Interviewer: The target is an HNH endonuclease signature motif containing protein: MHQYRLQAHWSYARQHLRKREKGVCQVCGTETRPLKSSLMKLWKAAVQIGRTQRLAQDLYQHAEYRELALQYAQFAQELSQRGFHGFAAELPRRWRPRKAWKKPTDLWEADHIRPVVEGGTHAPENLRTLCQPCHKQMTRDLVRKRKKSNPGAG

The starting minibinder is: MEKLREALGSPDPAAGAALMPLLEETFGDKGLRNSPEFKKAVKLIEEAEDILDKIEKASGEEKEKLKKKYRKVAKKLEKVLEELEEILKAKQ

Folding the sequences together gives this model.
């Protein structure tokens, strides 16, 4: 019951942030939607060729597919170096069911302005969009803050 | 060949994703796909990819040990790629 209500609130909160901030990181200004769209464009093109060539033993022998795989790997590398995750860096060498292709996901996270452990709520006024790198940094900063406030004390 | 060396030069899992398609583009498409040297390169890339997967999950001292292991495989792979390049030049 409790987890179910929290999941429902989080889903609505994420939809609200998506409309309000449109995937723009509120800390660093990164526009995550165009980055995801670039990955998705390559991914969709590759899936389409993979479906057409579904009997091929090695899709990398197909020149157009191989070019897409190289472009995708290069862009995934650039994003990974920036701290993004939520996508595979490698497109499949053989046709596989669509679920196995690991479709790129959102490159942003919902972040509590006031942490829940400090009394923050899931209300939209207490939430902001952060890119994945900034969200990870804020989580690390919170952990460090709480360790300094509670250095081994009961 | 330059792209292969660049992708190989970093123990970066994301860079490693380009190794196999680059091998195919550079040599496989040029009639070398069935050669012993190409097959050896494939096996070395597979080994490199396995190490890169472990590097992605590792931290600290373990990660540095894995990077050293990767560099040893990369050196072996570079020698095989040079052999492939010489074979390709001889065919042209």
């Amino acid at each position: 019951m409790h987890q179910y209500r929290l999941q429902a609130h989080w889903s609505y909160a994420r939809q609200h942030l998506r409309k309000r901030e449109k995937g723009v990181c509120q800390v660093c200004g990164t526009e995550t939607r165009p980055l995801k769209s670039s990955l998705m464009k390559l991914w969709k093109a590759a899936v389409q060729i993979g479906r057409t060539q579904r009997l091929a033993q090695d899709l990398y022998q197909h020149a157009e597919y191989r070019e897409l795989a190289l472009q995708y790997a290069q862009f995934a590398q650039e994003l990974s170096q920036r701290g993004f995750h939520g996508f595979a860096a490698e497109l499949p060498r053989r046709w596989r069911p669509r679920k196995a292709w690991k479709k790129p996901t959102d490159l942003w996270e919902a972040d509590h302005i006031r942490p829940v452990v400090e009394g923050g709520t899931h209300a939209p006024e207490n939430l902001r969009t952060l890119c994945q790198p900034c969200h990870k940094q804020m989580t690390r900063d919170l952990v460090r803050k709480r360790k300094k406030s509670n250095p081994g004390a009961g | 060949m330059e792209k292969l060396r660049e992708a190989l030069g970093s123990p970066d899992p994301a860079a490693g994703a380009a190794l196999m398609p680059l091998l195919e583009e550079t040599f496989g498409d040029k009639g070398l796909r069935n050669s012993p040297e190409f097959k050896k390169a494939v096996k070395l890339i597979e080994e490199a990819e396995d190490i890169l997967d472990k590097i992605e999950k590792a931290s600290g001292e373990e990660k540095e040990k894995l990077k050293k292991k990767y560099r040893k495989v990369a050196k072996k792979l570079e020698k095989v790629l040079e052999e492939l390049e010489e074979i390709l030049k001889a065919k042209q």

All structures and outcomes here are model predictions, so experiments might show something different.

The first step is P21K/R33M. Binder Pro21, in helix 2, rests against target Tyr60, Arg66 and Leu70, and binder Arg33, in a loop, touches target Gln61. How would the pair change engagement with the target?

Designer: It greatly weakens predicted engagement, leaving no reliable binding pose. A long, charged lysine probably fits poorly into a largely nonpolar site beside target Arg66, though R33M may contribute. The starting design stays.

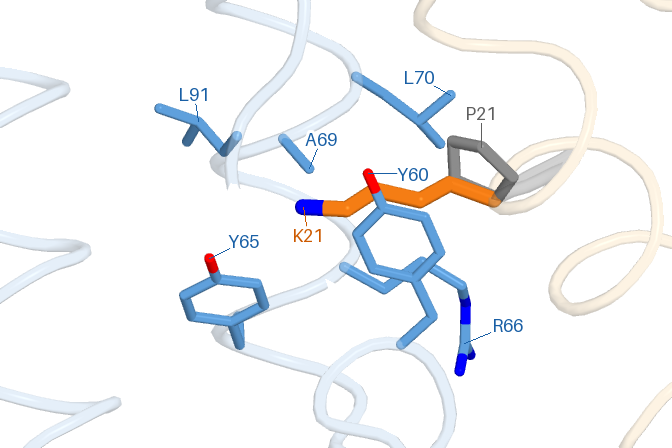
P21K overlaid on the earlier pose near target Tyr60, Arg66 and Leu70, with the old side chain gray, the new one orange and target residues blue. Each close-up shows one of several predicted models, with close polar atoms joined by dashes; a bond that most other predictions lack is treated as absent in the text.

Interviewer: Next is L22Y/E24D. Binder Leu22 touches target Leu70, while binder Glu24 lies against target Gln61 and Arg66, near the similarly charged Asp58. Does binding drop?

Designer: Yes, predicted binding drops sharply, and the binder has no dependable placement. Tyrosine may be too bulky for the leucine's spot, while aspartate shortens the side chain without removing its negative charge.

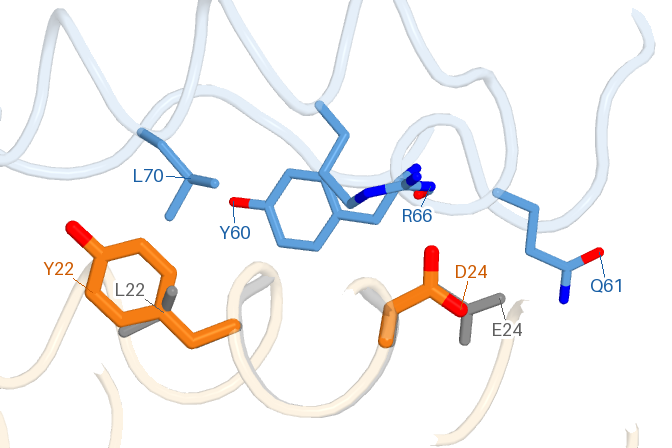
L22Y/E24D overlaid on the earlier pose, with target Tyr60, Gln61, Arg66 and Leu70.

Interviewer: S10T/L22Y pairs that tyrosine with a change at binder Ser10, a loop residue with no lasting target contact. What happens to predicted affinity?

Designer: It falls steeply, again without a trustworthy pose. The shared tyrosine is the likelier cause, perhaps because it crowds target Leu70, although it is never tested alone.

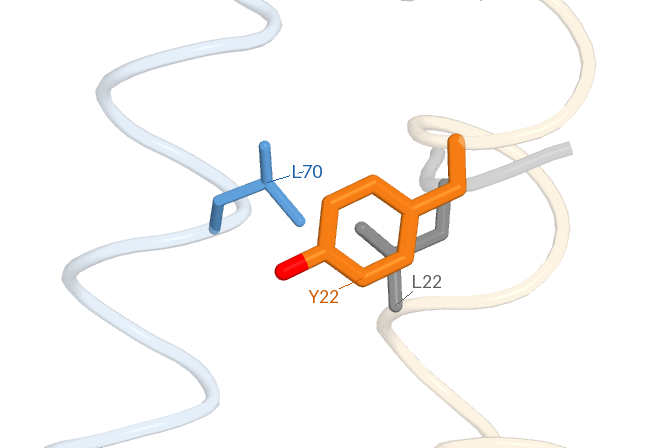
L22Y beside target Leu70.

Interviewer: L22A/E25D changes binder Leu22 again, along with Glu25, which touches target Arg66 near the negative Glu67. If that were the only difference from the best design so far, would binding remain the same?

Designer: Yes, it is predicted to stay about the same, so the starting design is kept. Binder Ala22 only grazes target Leu70, but binder Asp25 now touches that leucine and forms a salt bridge with target Arg66. Binder Pro21 loses its contact with that arginine. The gains and losses plausibly cancel.

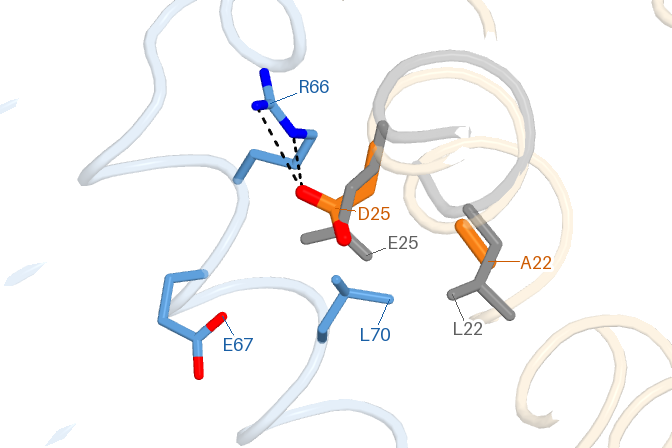
L22A/E25D with target Arg66, Glu67 and Leu70.

Interviewer: E24W/F38W replaces binder Glu24, near target Asp58, Gln61 and Arg66, and binder Phe38, a helix 3 residue without consistent target contact. Would it help or hurt?

Designer: It helps in the prediction, and becomes the best design so far. Binder Trp24 lies against target Asp58, Tyr60 and Gln61, while binder Trp38 stays off the interface. Binder Pro21 gains target Ala69, and binder Arg33 eases away from target Gln61. Trading charge repulsion for a broad aromatic surface is the likely benefit, though an indirect effect of F38W cannot be excluded.

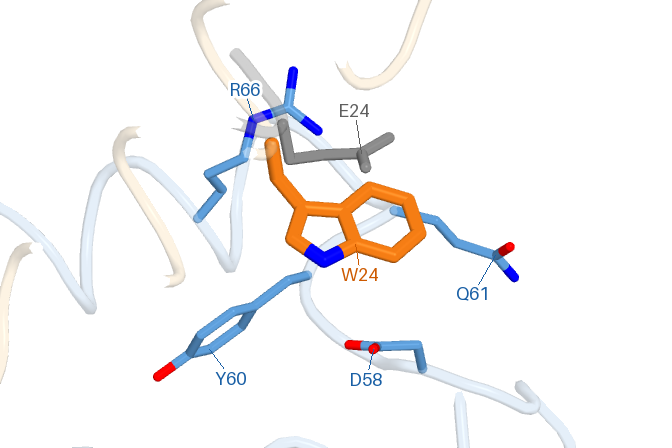
E24W with target Asp58, Tyr60, Gln61 and Arg66.

Interviewer: In that design, binder Ala14 touches target Gln77, and binder Glu46, in helix 3, forms a salt bridge with target Arg93. How would A14R/E46Q change engagement?

Designer: Modelled engagement becomes much weaker, and no credible pose emerges. Arginine may be too large to sit against the target helix, and glutamine lacks the charge for the salt bridge. Either could be responsible.

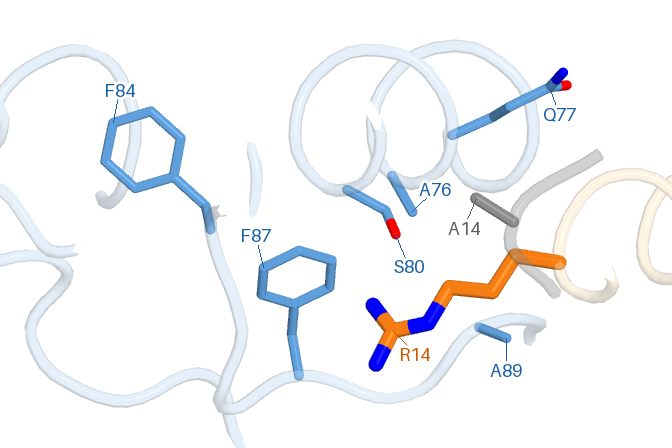
A14R among target Ala76, Gln77, Ser80 and Phe87.

Interviewer: A15G/E46A changes binder Ala15, which just brushes target Gln77, and again removes the glutamate paired with target Arg93. Does binding drop?

Designer: Yes, computed binding drops a long way. Binder Gly15 still brushes target Gln77, but binder Ala46 makes no stable contact. The missing salt bridge is a likely cause, and flexible glycine may also destabilize helix 2.

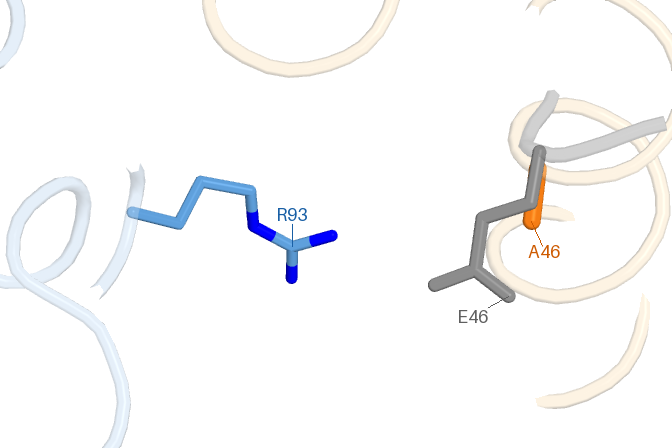
E46A beside target Arg93.

Interviewer: Binder Met20 lies against target Tyr60 and Arg93, sharing that arginine with binder Glu46. Describe the change in predicted affinity from M20I/E46L.

Designer: It falls heavily, and the binder's position becomes uncertain. Leucine cannot form the salt bridge, and branched isoleucine may not follow the path of a flexible methionine.

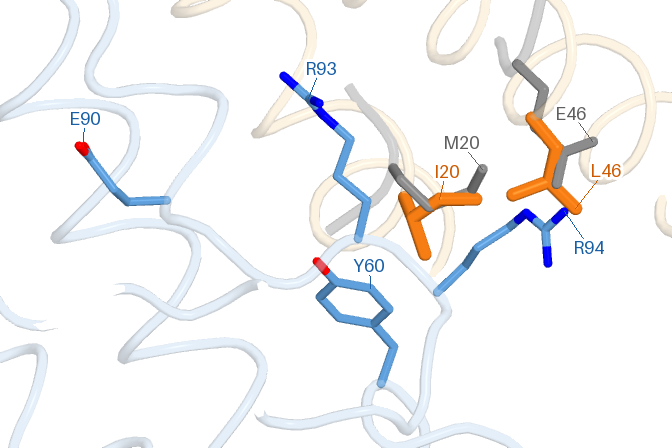
M20I/E46L with target Tyr60, Glu90, Arg93 and Arg94.

Interviewer: In helix 3, binder Glu49 sits near the like charge of target Glu90, while binder Asp53 has no regular partner on the target. With E49M/D53R as the only difference, would binding remain the same?

Designer: No, it is predicted to increase, and both substitutions carry forward. Binder Arg53 forms a salt bridge with target Glu90, which binder Met49 lightly touches. Binder Ala14 also gains target Ala76, and binder Trp24 hydrogen-bonds to target Asp58. Together, the substitutions seem to turn repulsion around target Glu90 into attraction.

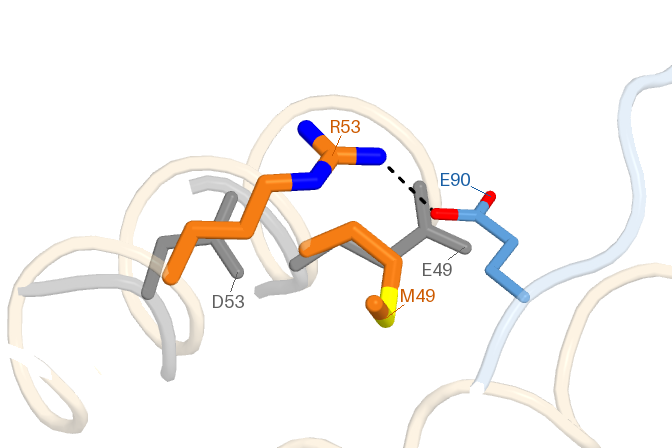
E49M/D53R beside target Glu90.

Interviewer: Binder Arg33 now only skims target Gln61, and binder Val42, in helix 3, skims target Arg93. Would R33H/V42E help or hurt?

Designer: It hurts predicted binding badly. Binder His33 has no lasting contact, and binder Glu42 brings negative charge near target Asp58. Binder Arg53 loses its salt bridge and approaches the positive target Arg93, while binder Ala17 loses target Ala89 and Glu90. Repulsion may shift the binder, and a new hydrogen bond from binder Glu56 to the backbone of target Gly86 apparently cannot compensate.

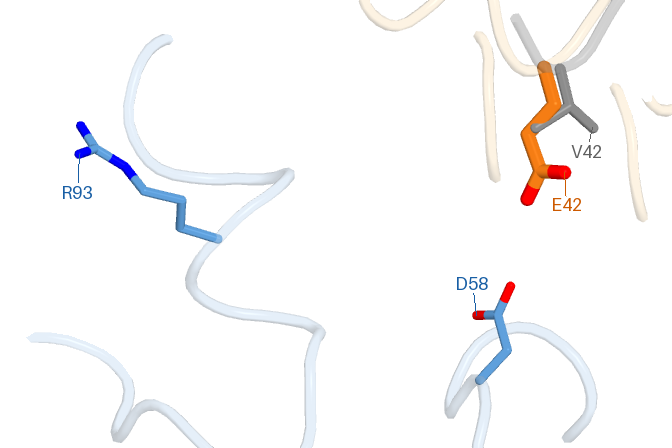
V42E with target Asp58 and Arg93.

Interviewer: In helix 2, binder Pro13 grazes target Ala89, and binder Pro21 nestles against target Tyr60, Ala69 and Leu70. How would P13A/P21I change engagement?

Designer: Predicted engagement weakens greatly, with no reliable pose. Variants with lysine and isoleucine at binder position 21 both fare poorly, suggesting that compact shape matters there and hydrophobicity is not enough. Each comes with another substitution, however.

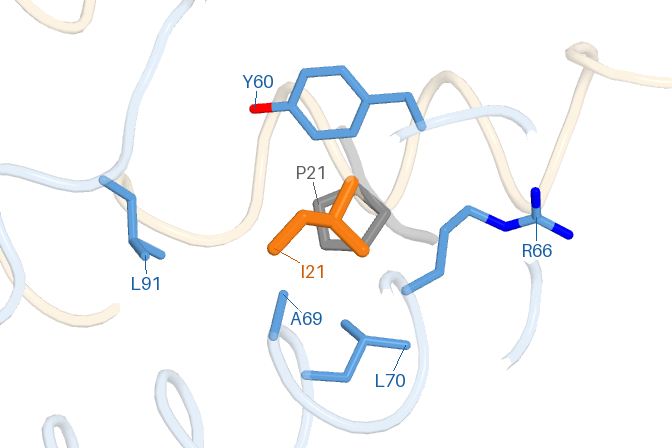
P21I among target Tyr60, Arg66, Ala69 and Leu70.

Interviewer: Binder Ala17 rests on target Ala89 and Glu90, and binder Arg33 has its faint contact with target Gln61. Judge A17Q/R33M: does binding drop?

Designer: Yes, modelled binding drops severely, without a convincing placement. Burying a polar amide at binder position 17 could be costly, but R33M also appears in an earlier losing pair, so the cause is unresolved.

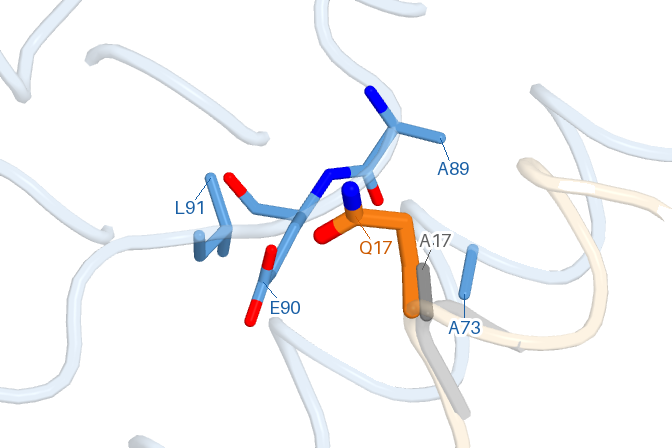
A17Q overlaid on the earlier pose, near target Ala73, Ala89 and Glu90.

Interviewer: Binder Trp24 hydrogen-bonds to target Asp58 and also covers target Tyr60, Gln61 and Arg66, while binder Glu46 pairs with target Arg93. What does W24Q/E46N do to predicted affinity?

Designer: It falls sharply, and the arrangement of the complex is uncertain. Losing both the aromatic surface and the salt bridge probably loosens the hold of helices 2 and 3 at once.

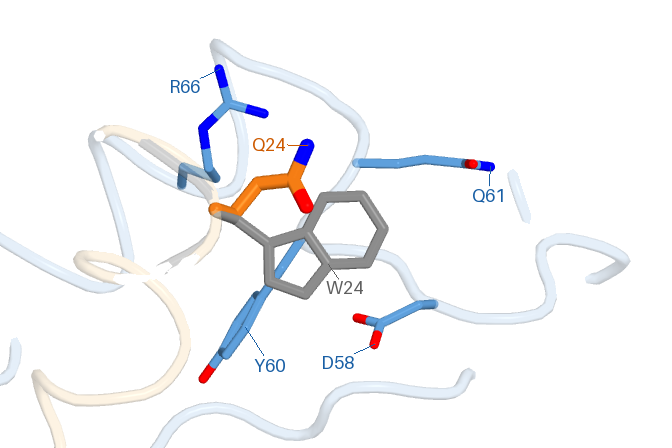
W24Q overlaid on the earlier pose, with target Asp58, Tyr60, Gln61 and Arg66.

Interviewer: A15P/W24E changes binder Ala15, at the edge of target Gln77, and returns that same tryptophan to glutamate. With only those differences, would binding remain the same?

Designer: No, it is expected to decrease greatly. Binder Glu24 touches target Tyr60 and Gln61 but again puts like charge near target Asp58. Binder Pro15 still grazes target Gln77. Binder Ala14 loses target Ala76, and binder Ala17 trades target Ala89 and Glu90 for Ala88. Helix 2 seems to shift, through repulsion, strain from proline, or both.

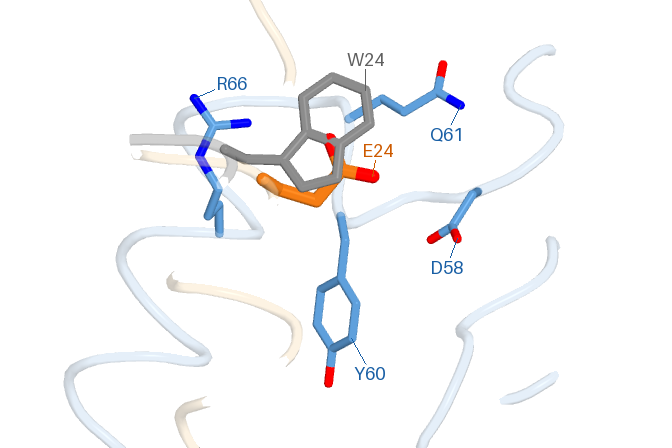
W24E with target Asp58, Tyr60, Gln61 and Arg66.

Interviewer: P13R/A17M replaces binder Pro13, in slight contact with target Ala89, and binder Ala17, against target Ala89 and Glu90. Would it help or hurt?

Designer: It helps predicted binding, making this the best design so far. Binder Arg13 hydrogen-bonds to the backbone of target Ala88 and forms a salt bridge with target Glu90. Binder Met17 reaches target Tyr72 and Ala73 while still touching Glu90. Binder Asp12 gains a hydrogen bond to target Ser80, and binder Ala15 and Met49 settle against target Gln77 and Glu90, respectively. Charge pairing and fuller packing may both contribute.

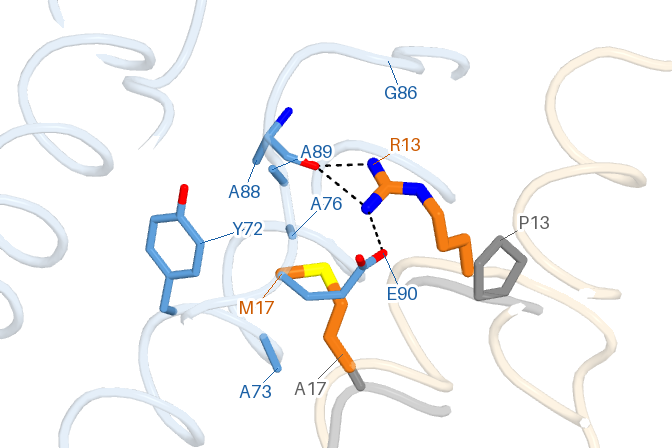
P13R/A17M with target Tyr72, Ala73, Ala88 and Glu90.

Interviewer: Binder Ala14 sits against target Ala76 and Gln77, and binder Met17 against target Tyr72, Ala73 and Glu90. How would A14L/M17H change engagement?

Designer: It strongly weakens computed engagement. Binder Leu14 touches target Ala76, Ser80 and Phe87. Binder His17 loses target Tyr72 but hydrogen-bonds to the backbone of target Ala88 and Glu90. These contacts don't readily explain so large a loss. Perhaps leucine crowds the site, or burying histidine costs more than its hydrogen bonds repay.

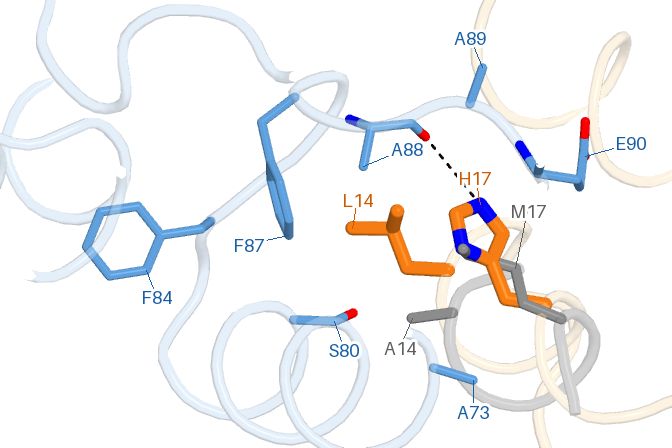
A14L/M17H with target Ala73, Ser80, Phe87, Ala88 and Glu90.

Interviewer: M17V/E46L replaces the binder methionine that reaches target Tyr72 and the glutamate paired with target Arg93. Does binding drop?

Designer: Yes, predicted binding drops steeply, with no dependable pose. Valine probably lacks methionine's reach, and leucine again removes the charge needed for the salt bridge.

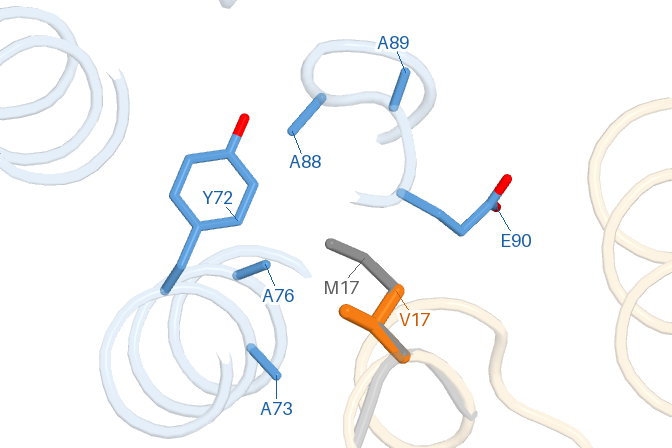
M17V overlaid on the earlier pose, near target Tyr72, Ala73 and Glu90.

Interviewer: Which design is best overall?

Designer: The one carrying P13R/A17M/E24W/F38W/E49M/D53R, which is predicted to bind far better than the start and has a confidently modelled interface.

Its sequence is: MEKLREALGSPDRAAGMALMPLLWETFGDKGLRNSPEWKKAVKLIEEAMDILRKIEKASGEEKEKLKKKYRKVAKKLEKVLEELEEILKAKQ

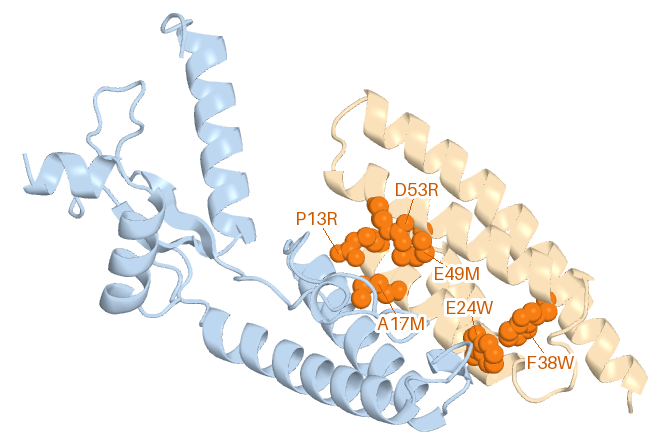
The whole final complex, with the target pale blue, the binder pale orange and side chains that differ from the start as orange spheres.

Interviewer: What does this target want from a binder?

Designer: The predictions favor close, mostly nonpolar packing along binder helix 2. That means a small Ala14 against target Ala76 and Gln77, a long, flexible Met17 reaching target Tyr72 and Ala73, and Met20 against target Tyr60 and Arg93. Further along, they favor compact binder Pro21 beside target Ala69 and Leu70, and aromatic binder Trp24 across target Asp58, Tyr60 and Gln61. Binder Leu22 meets target Leu70, though alanine is tolerated there alongside E25D.

Around that core, they favor complementary charges: binder Arg13 and Arg53 at target Glu90 with neutral binder Met49 nearby, binder Asp29 at target Arg66, and binder Glu46 at target Arg93. Every variant that replaces Glu46 fares far worse.

They disfavor acidic binder residues at 24 and 42 near target Asp58, bulk at 14 and 21, tyrosine at 22, polar or branched residues at 17, and glycine or proline at 15. Because the substitutions all come in pairs, each of these single-position preferences remains an inference.